Mutating a nanobody against restriction endonuclease subunit R

A lone tryptophan, carried on a helix, stands out in a site otherwise made of strands and loops and rich in aspartate. The site belongs to the target, restriction endonuclease subunit R from a bacterium of the FCB group, and the sequence here may be just one domain of it. Nothing was tested at the bench: all structures and effects on binding are computed predictions.

Target sequence: MKRLNLPAYDFDIGSDDDGNTVIYDDIRRKYIRLTPEEWVRQHLVRYLIHDRGFPAAYTVVESGFQYAGTPVRADIIMHNRTGQPIMLVECKAPEISIKEVVFEQLSRYNTVIDARYLLASNGRVHYCCEHEASGGYAFLPEVPVFEKED

Starting nanobody (VHH): DVQLVESGGGLVQPGGSLRLSCAASGRTLSDYVVGWFRQAPGKEREFVVAIRSSGSPNDAVSLEGRFTISRDNAKNTVYLQINSLRPEDTAVYYCASQEDGKIVSIIRTSKYDYWGQGTLVTVSS

Modelled complex:
Amino acid sequence: MKRLNLPAYDFDIGSDDDGNTVIYDDIRRKYIRLTPEEWVRQHLVRYLIHDRGFPAAYTVVESGFQYAGTPVRADIIMHNRTGQPIMLVECKAPEISIKEVVFEQLSRYNTVIDARYLLASNGRVHYCCEHEASGGYAFLPEVPVFEKED
Amino acid sequence: DVQLVESGGGLVQPGGSLRLSCAASGRTLSDYVVGWFRQAPGKEREFVVAIRSSGSPNDAVSLEGRFTISRDNAKNTVYLQINSLRPEDTAVYYCASQEDGKIVSIIRTSKYDYWGQGTLVTVSS
Repeated sequence: MKRLNLPAYDFDIGSDDDGNTVIYDDIRRKYIRLTPEEWVRQHLVRYLIHDRGFPAAYTVVESGFQYAGTPVRADIIMHNRTGQPIMLVECKAPEISIKEVVFEQLSRYNTVIDARYLLASNGRVHYCCEHEASGGYAFLPEVPVFEKED
Repeated sequence: DVQLVESGGGLVQPGGSLRLSCAASGRTLSDYVVGWFRQAPGKEREFVVAIRSSGSPNDAVSLEGRFTISRDNAKNTVYLQINSLRPEDTAVYYCASQEDGKIVSIIRTSKYDYWGQGTLVTVSS
């Protein structure tokens, strides 16, 4: 798999009965077909939890779900320790450029979710912004470290 | 009950090639996943290449193209071909086996039940 601008992690990689390369997903608790985008997704989950300190509990990976009756589709959703969403993440394969439309999509989902952060990444370039109380978004210089609320 | 013996290690020059053998006794390797691992001084044992049991689709798994694995069931032997040898390939090379299945974890050493004692490959610098 291609080198990313993320730390290396110890993954469980194997083979399925069709000869596909697979990777074990600790969140979904099953082997998933290993694609370039999945490689990025698996790294980002590990990065957010282990290097940025986001709680692992309630983490959602590539699953449709409902928030107050509204369907939300994001690649990863991080939550605080009480189960409130704090970050929406969109993953792309490393060769795909991160475009402005990704944030337009994330911000639309965020009108319902009201997460503090939006992150878009292809594993090599990471763009993160913070939802401001005044109703806008400000880009951050780096992916934030999780801080326990007062 | 399976005994694995590696052979074929030695001193080689950079850019050369080497073929390692893993001969088994006690049971036939045709029903097993066989992997090659290596351990350089001061490092953890790492995955090189594996081959699934005979008759499995896409039965070779490798993370690097310089390493090729093949199976000779008549001789109950698995081979590792190493091409374009580099000084960093210097290590003890081990073969190991595990039972095959629908989904098998290939790269983790803890999944392999039987291990050979290893054969030393030294690439001059």

Residues are numbered sequentially along each chain, with no antibody numbering scheme. Every mutation is in the binder, and each variant is made from and compared with the current lead, initially the starting nanobody.

What does S105Y/I107V/R108F do in CDR3?

Result: Predicted affinity decreases sharply. In the current lead, Ser105 hydrogen-bonds to target Asp12, Ile107 pairs backbones with target Ile13, and Arg108 forms a salt bridge with target Asp10. The variant cannot be placed reliably. Aromatic rings plausibly suit these acidic partners poorly, but no single mutation can be blamed.

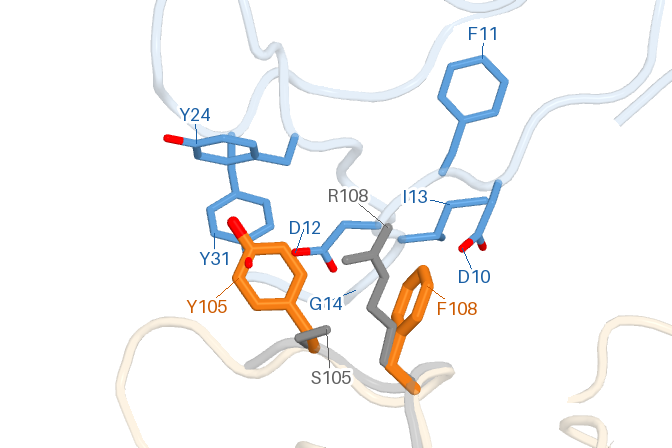
S105Y and R108F are overlaid on the earlier pose, with old side chains gray, new ones orange, and target residues including Asp10, Asp12 and Tyr31 blue. Only one of the repeated predictions is pictured each time, with dashes for its possible hydrogen bonds; some don't hold up in repeat predictions, and the text doesn't count them.

How does R52F/I103V/S105G, spanning CDR2 and CDR3, fare?

Result: This variant is predicted to bind far more weakly. Binder Arg52 normally hydrogen-bonds to target Ser15 and the Asp16 backbone, while Ile103 rests against target Asp16 and Tyr31. Phenylalanine cannot supply arginine's bonds, and glycine lacks Ser105's hydroxyl for target Asp12. Either loss could matter, though no trustworthy pose emerges to show which.

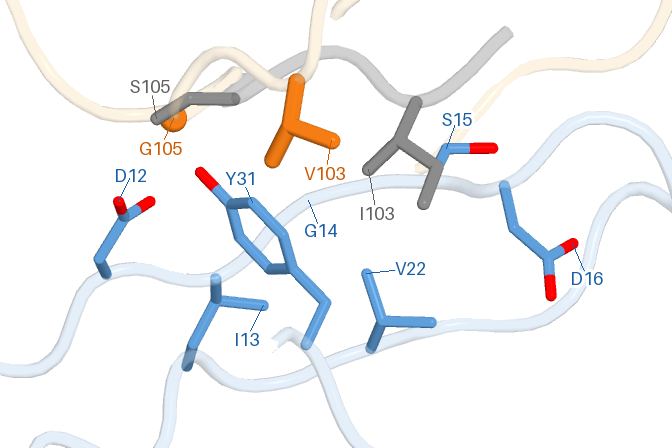
I103V and S105G are laid onto the earlier pose near target Asp12, Asp16 and Tyr31.

What follows from P57S/K102N/I103Q?

Result: A large decrease in predicted affinity follows. Beforehand, binder Pro57 lies against target Asp18 and Lys102 against target Asp17, with which it also shares a backbone hydrogen bond. The mutations remove a positive charge near aspartates and put a polar amide beside target Tyr31. Both may be costly, but the variant's placement is uncertain.

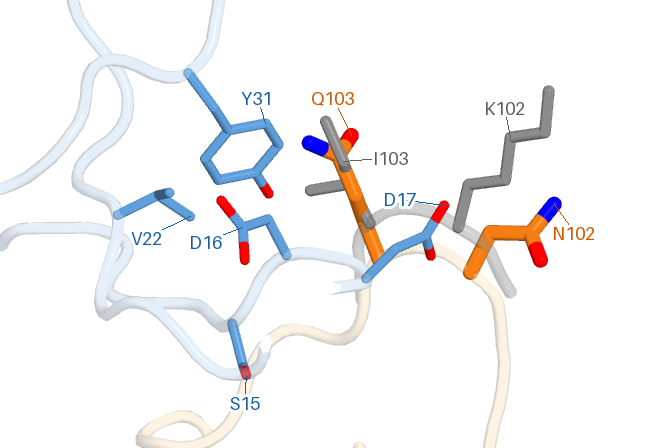
I103Q and K102N appear with target Asp16, Asp17 and Tyr31.

What happens with I107S alone in CDR3?

Result: Predicted affinity increases, and this variant becomes the current lead. Ser107 keeps isoleucine's backbone pairing and packing with target Ile13 and adds hydrogen bonds to the backbone of target Phe11 and Ile13. Binder Ile106 now touches Ile13 as well. The small hydroxyl probably satisfies exposed backbone groups that a hydrocarbon side chain cannot.

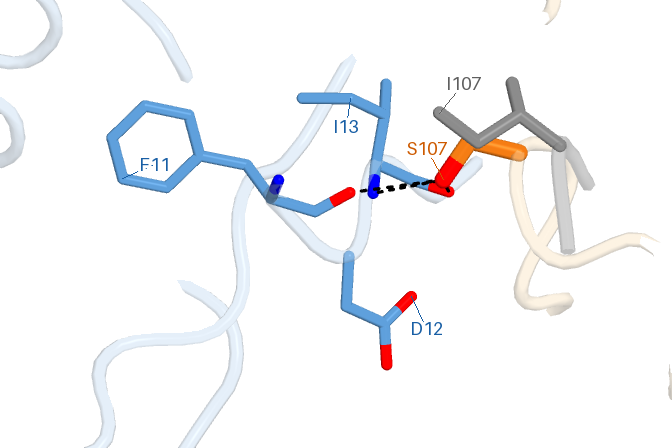
I107S is shown beside target Phe11, Asp12 and Ile13.

Does T28S in CDR1 alter predicted binding?

Result: Predicted affinity is about the same, and the mutation is not kept. Neither threonine nor serine makes lasting contact with the target here, so removing a methyl group presumably has little to disturb.

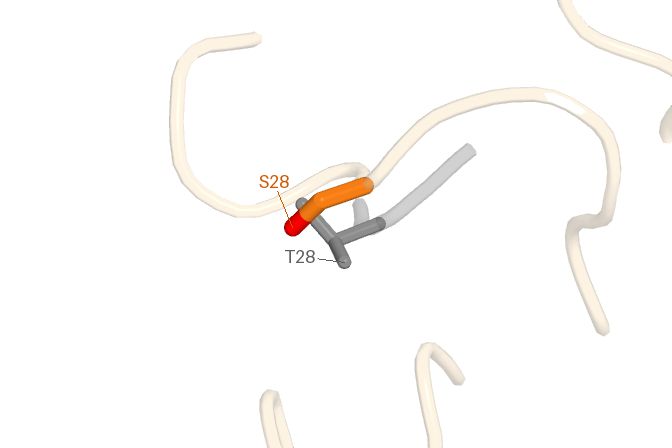
T28S is shown with no target residue close enough to draw.

What is the effect of S110E in CDR3?

Result: The variant is predicted to bind about as tightly as the current lead, which stays. Position 110 has no stable partner before or after, which may explain why an added negative charge is tolerated despite the acidic site.

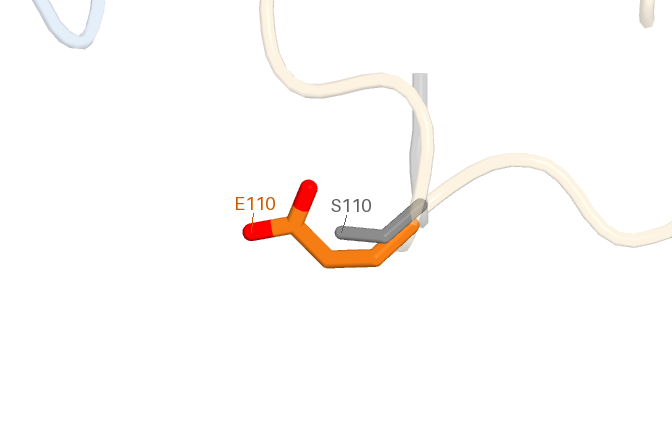
S110E appears without any target residue in drawing range.

How does P57S/N58S/S107L compare?

Result: It is predicted to bind much more weakly. In the current lead, CDR2's Asn58 hydrogen-bonds to target Ser15, Thr21 and the Gly19 backbone, and Pro57 grazes Gly19. Neither new serine holds a contact. Leu107 still pairs and packs with target Ile13 but lacks the hydroxyl's bonds, and binder Ile106 loses its packing there. Polar contacts vanish in both loops, so their shares of the cost cannot be separated.

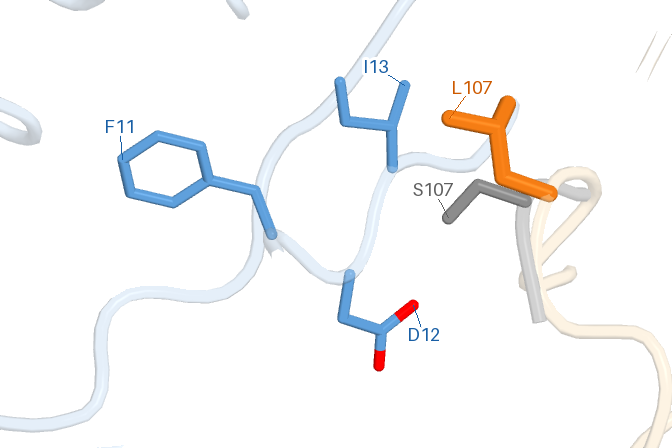
S107L is drawn with target Phe11, Asp12 and Ile13.

What does Q98R do near the start of CDR3?

Result: Predicted affinity hardly moves, and Gln98 stays. Neither side chain engages the target steadily. Positive charge apparently offers little against this acidic site unless it is placed within reach of a partner.

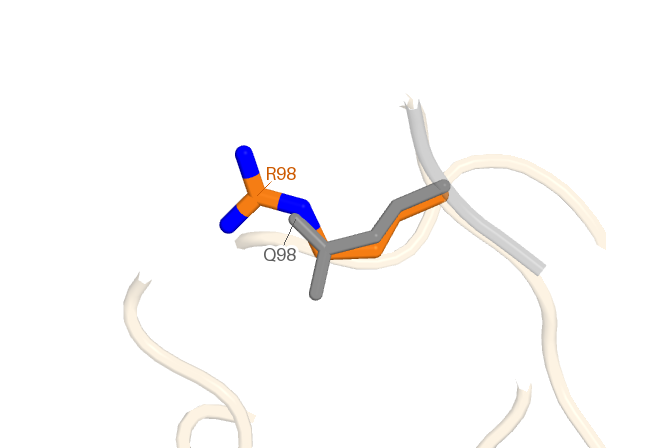
Q98R is pictured with no target residue near enough to include.

What comes of S56D/N58L/I106L?

Result: Predicted affinity decreases. The binder shifts, Asp56 loses serine's faint contact with target Gly19, and Leu58 only brushes target Ser15 where asparagine made hydrogen bonds. Leu106 keeps its backbone bond to target Ile13 and contact with Gly14, but neither it nor Ser107 now packs against Ile13. Binder Arg52 also loses a hydrogen bond and packing at Ser15. Removing the Asn58 amide is a plausible cause, though not an isolated one.

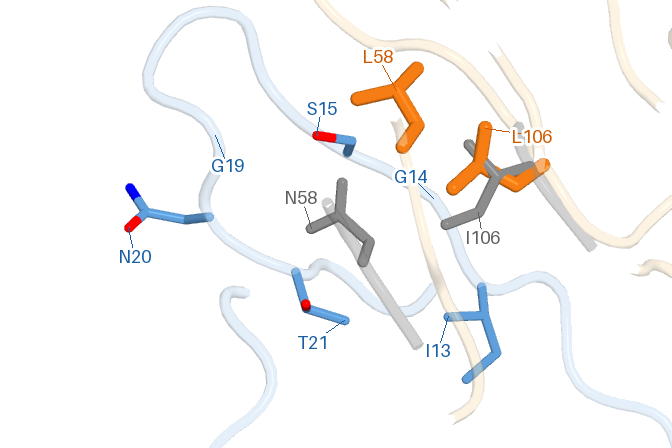
I106L and N58L are shown among target Ile13, Gly14, Ser15, Gly19 and Thr21.

How does I106F fare by itself?

Result: The nanobody is predicted to bind more weakly. Phe106 retains the backbone bond to target Ile13, but its packing moves from target Ile13 and Gly14 to Gly14 and Ser15. Binder Arg52 loses its bond to the Ser15 backbone, and Ser107 its packing against Ile13. The rigid ring may be too bulky to fit without unsettling its neighbors.

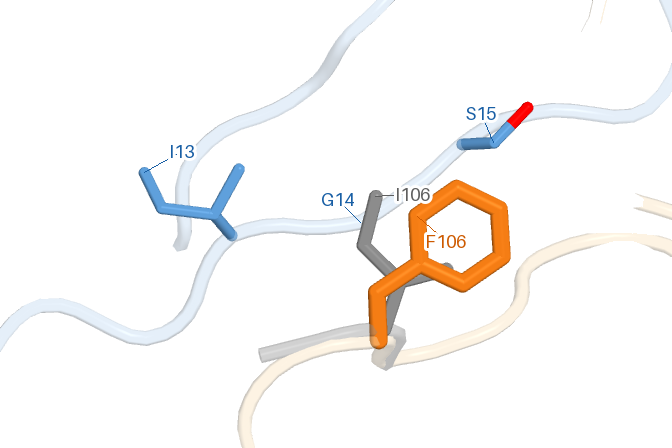
I106F lies alongside target Ile13, Gly14 and Ser15.

What happens with S105N?

Result: Predicted affinity decreases steeply. Ser105 hydrogen-bonds to target Asp12, whereas the asparagine variant has no dependable pose. An amide can also donate hydrogen bonds, so this single mutation suggests that polarity is insufficient and that serine's size or geometry matters.

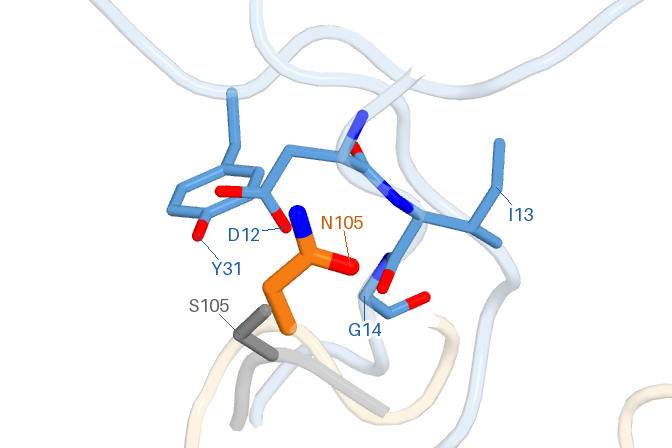
S105N is superimposed on the earlier pose near target Asp12, Gly14 and Tyr31.

What does I103V do on its own?

Result: Predicted affinity is essentially unchanged, and the current lead keeps Ile103. Valine sits against target Asp16 and Tyr31 just as isoleucine does, so a slightly smaller branched hydrocarbon seems sufficient. This hints that the earlier loss with R52F/I103V/S105G came from the other mutations.

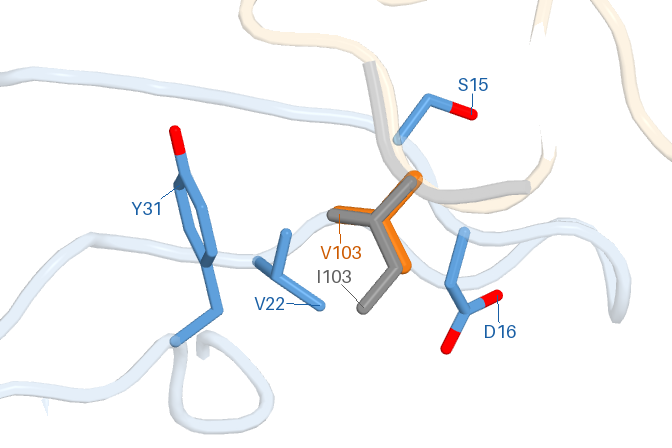
I103V is displayed with target Asp16, Val22 and Tyr31.

What is the outcome of P57T/I106L/S110E?

Result: This variant is predicted to bind more tightly, and all three mutations pass into the current lead. Leu106 preserves the backbone bond to target Ile13 while its packing moves from Ile13 and Gly14 to Gly14 and Ser15. Thr57 gives up proline's light touch on target Gly19, and Glu110 has no steady partner. These contacts do not clearly explain the gain. S110E was neutral alone and I106L appeared in an earlier losing combination, so no mutation earns individual credit.

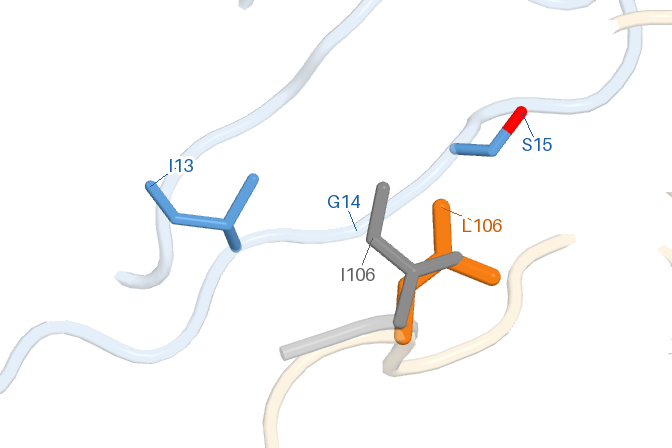
I106L is seen next to target Ile13, Gly14 and Ser15.

How does L106Y compare with the current lead?

Result: Predicted affinity decreases greatly. Tyrosine keeps leucine's backbone bond and its contact with target Gly14 and Ser15, and adds packing against Ile13. However, binder Arg52 no longer packs against Ser15, and Asn58 loses its bonds to Ser15 and the target's Gly19 backbone. As with phenylalanine, a large ring appears to fit at CDR2's expense.

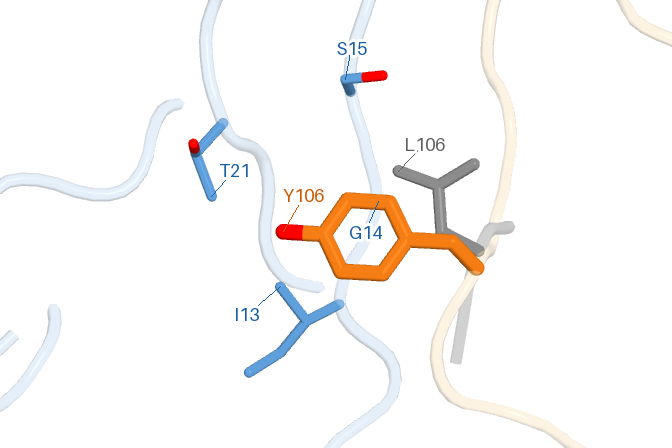
L106Y is shown with target Ile13, Gly14, Ser15 and Thr21.

What about L106G at the same position?

Result: It is predicted to bind far more weakly. The backbone bond to target Ile13 survives, but packing against Gly14 and Ser15 disappears. Binder Asn58 gains contact with target Gly14, yet it and Arg52 suffer the same losses as with tyrosine. Leucine may fill a space that supports CDR2, and glycine may also loosen CDR3.

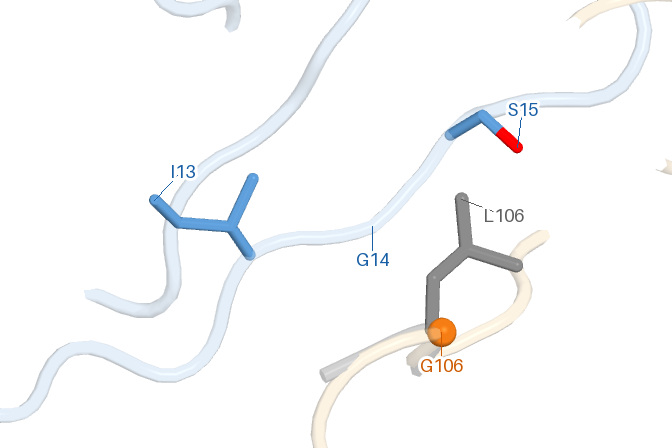
L106G appears opposite target Ile13, Gly14 and Ser15.

What does I103E/V104Q/R108L do in CDR3?

Result: Predicted affinity decreases by a wide margin. In the current lead, Ile103 contacts target Asp16 and Tyr31, Val104 pairs backbones with target Ser15, and Arg108 bridges to target Asp10 while lying against Asp12. The variant yields no reliable arrangement. Glutamate could repel Asp16, and leucine cannot form a salt bridge, but neither effect is tested alone.

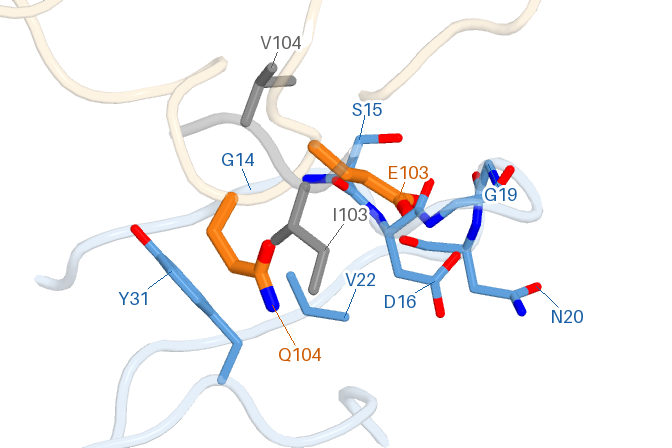
I103E and V104Q are mapped onto the earlier pose near target Ser15, Asp16 and Tyr31.

How does S56A/N58V/L106K fare?

Result: It is predicted to bind more weakly. Ala56 loses a marginal contact with target Gly19, and Val58 rests on target Ser15 without asparagine's hydrogen bonds. Lys106 keeps the backbone pairing and lies against target Ile13 and Gly14. Binder Ile103 gains contact with target Gly14 and Val22, but Arg52 loses a bond and packing at Ser15, and framework Val61 leaves target Trp39. The new packing seemingly fails to offset these losses, whichever mutation drives them.

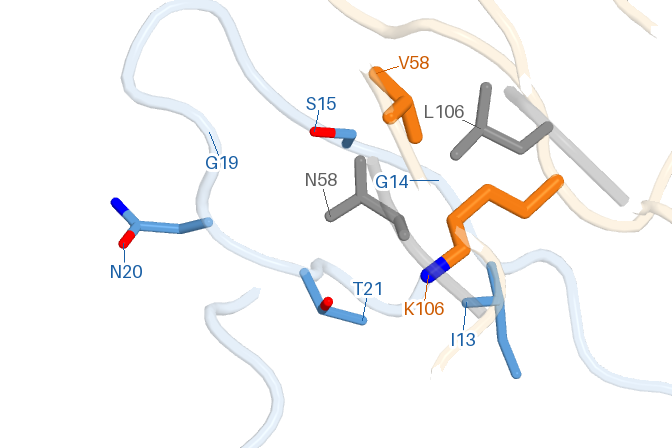
L106K and N58V are drawn with target Ile13, Gly14, Ser15, Gly19 and Thr21.

The best design overall carries P57T/I106L/I107S/S110E. It has a confidently modelled interface and is predicted to bind far more tightly than the starting nanobody.

Final sequence: DVQLVESGGGLVQPGGSLRLSCAASGRTLSDYVVGWFRQAPGKEREFVVAIRSSGSTNDAVSLEGRFTISRDNAKNTVYLQINSLRPEDTAVYYCASQEDGKIVSLSRTEKYDYWGQGTLVTVSS

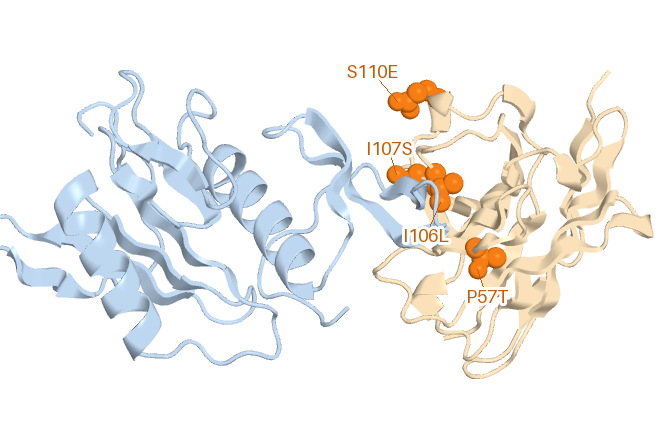
The whole final complex shows the target in pale blue and the binder in pale orange, with side chains that differ from the start as orange spheres.

The predictions favor a binder whose CDR3 runs along the target's Ile13 to Asp17 stretch, pairing backbones through positions 102, 104, 106 and 107. They favor serine at 105, facing target Asp12, and at 107, where a hydroxyl reaches the target's backbone. Position 106 suits a medium aliphatic side chain, leucine or isoleucine, and 103 accepts isoleucine or valine against target Asp16 and Tyr31.

Around this core, the models support keeping binder Arg108 for target Asp10, and Arg52 and Asn58 for hydrogen bonds around target Ser15, although these were only changed in combinations. Framework Val61, never mutated, adds hydrophobic contact with target Met1 and Trp39. Single mutations at binder positions 28, 98 and 110 make little predicted difference. The predictions disfavor aromatic rings or glycine at 106, replacing Ser105, and combinations that trade the interface's polar side chains for hydrophobic ones.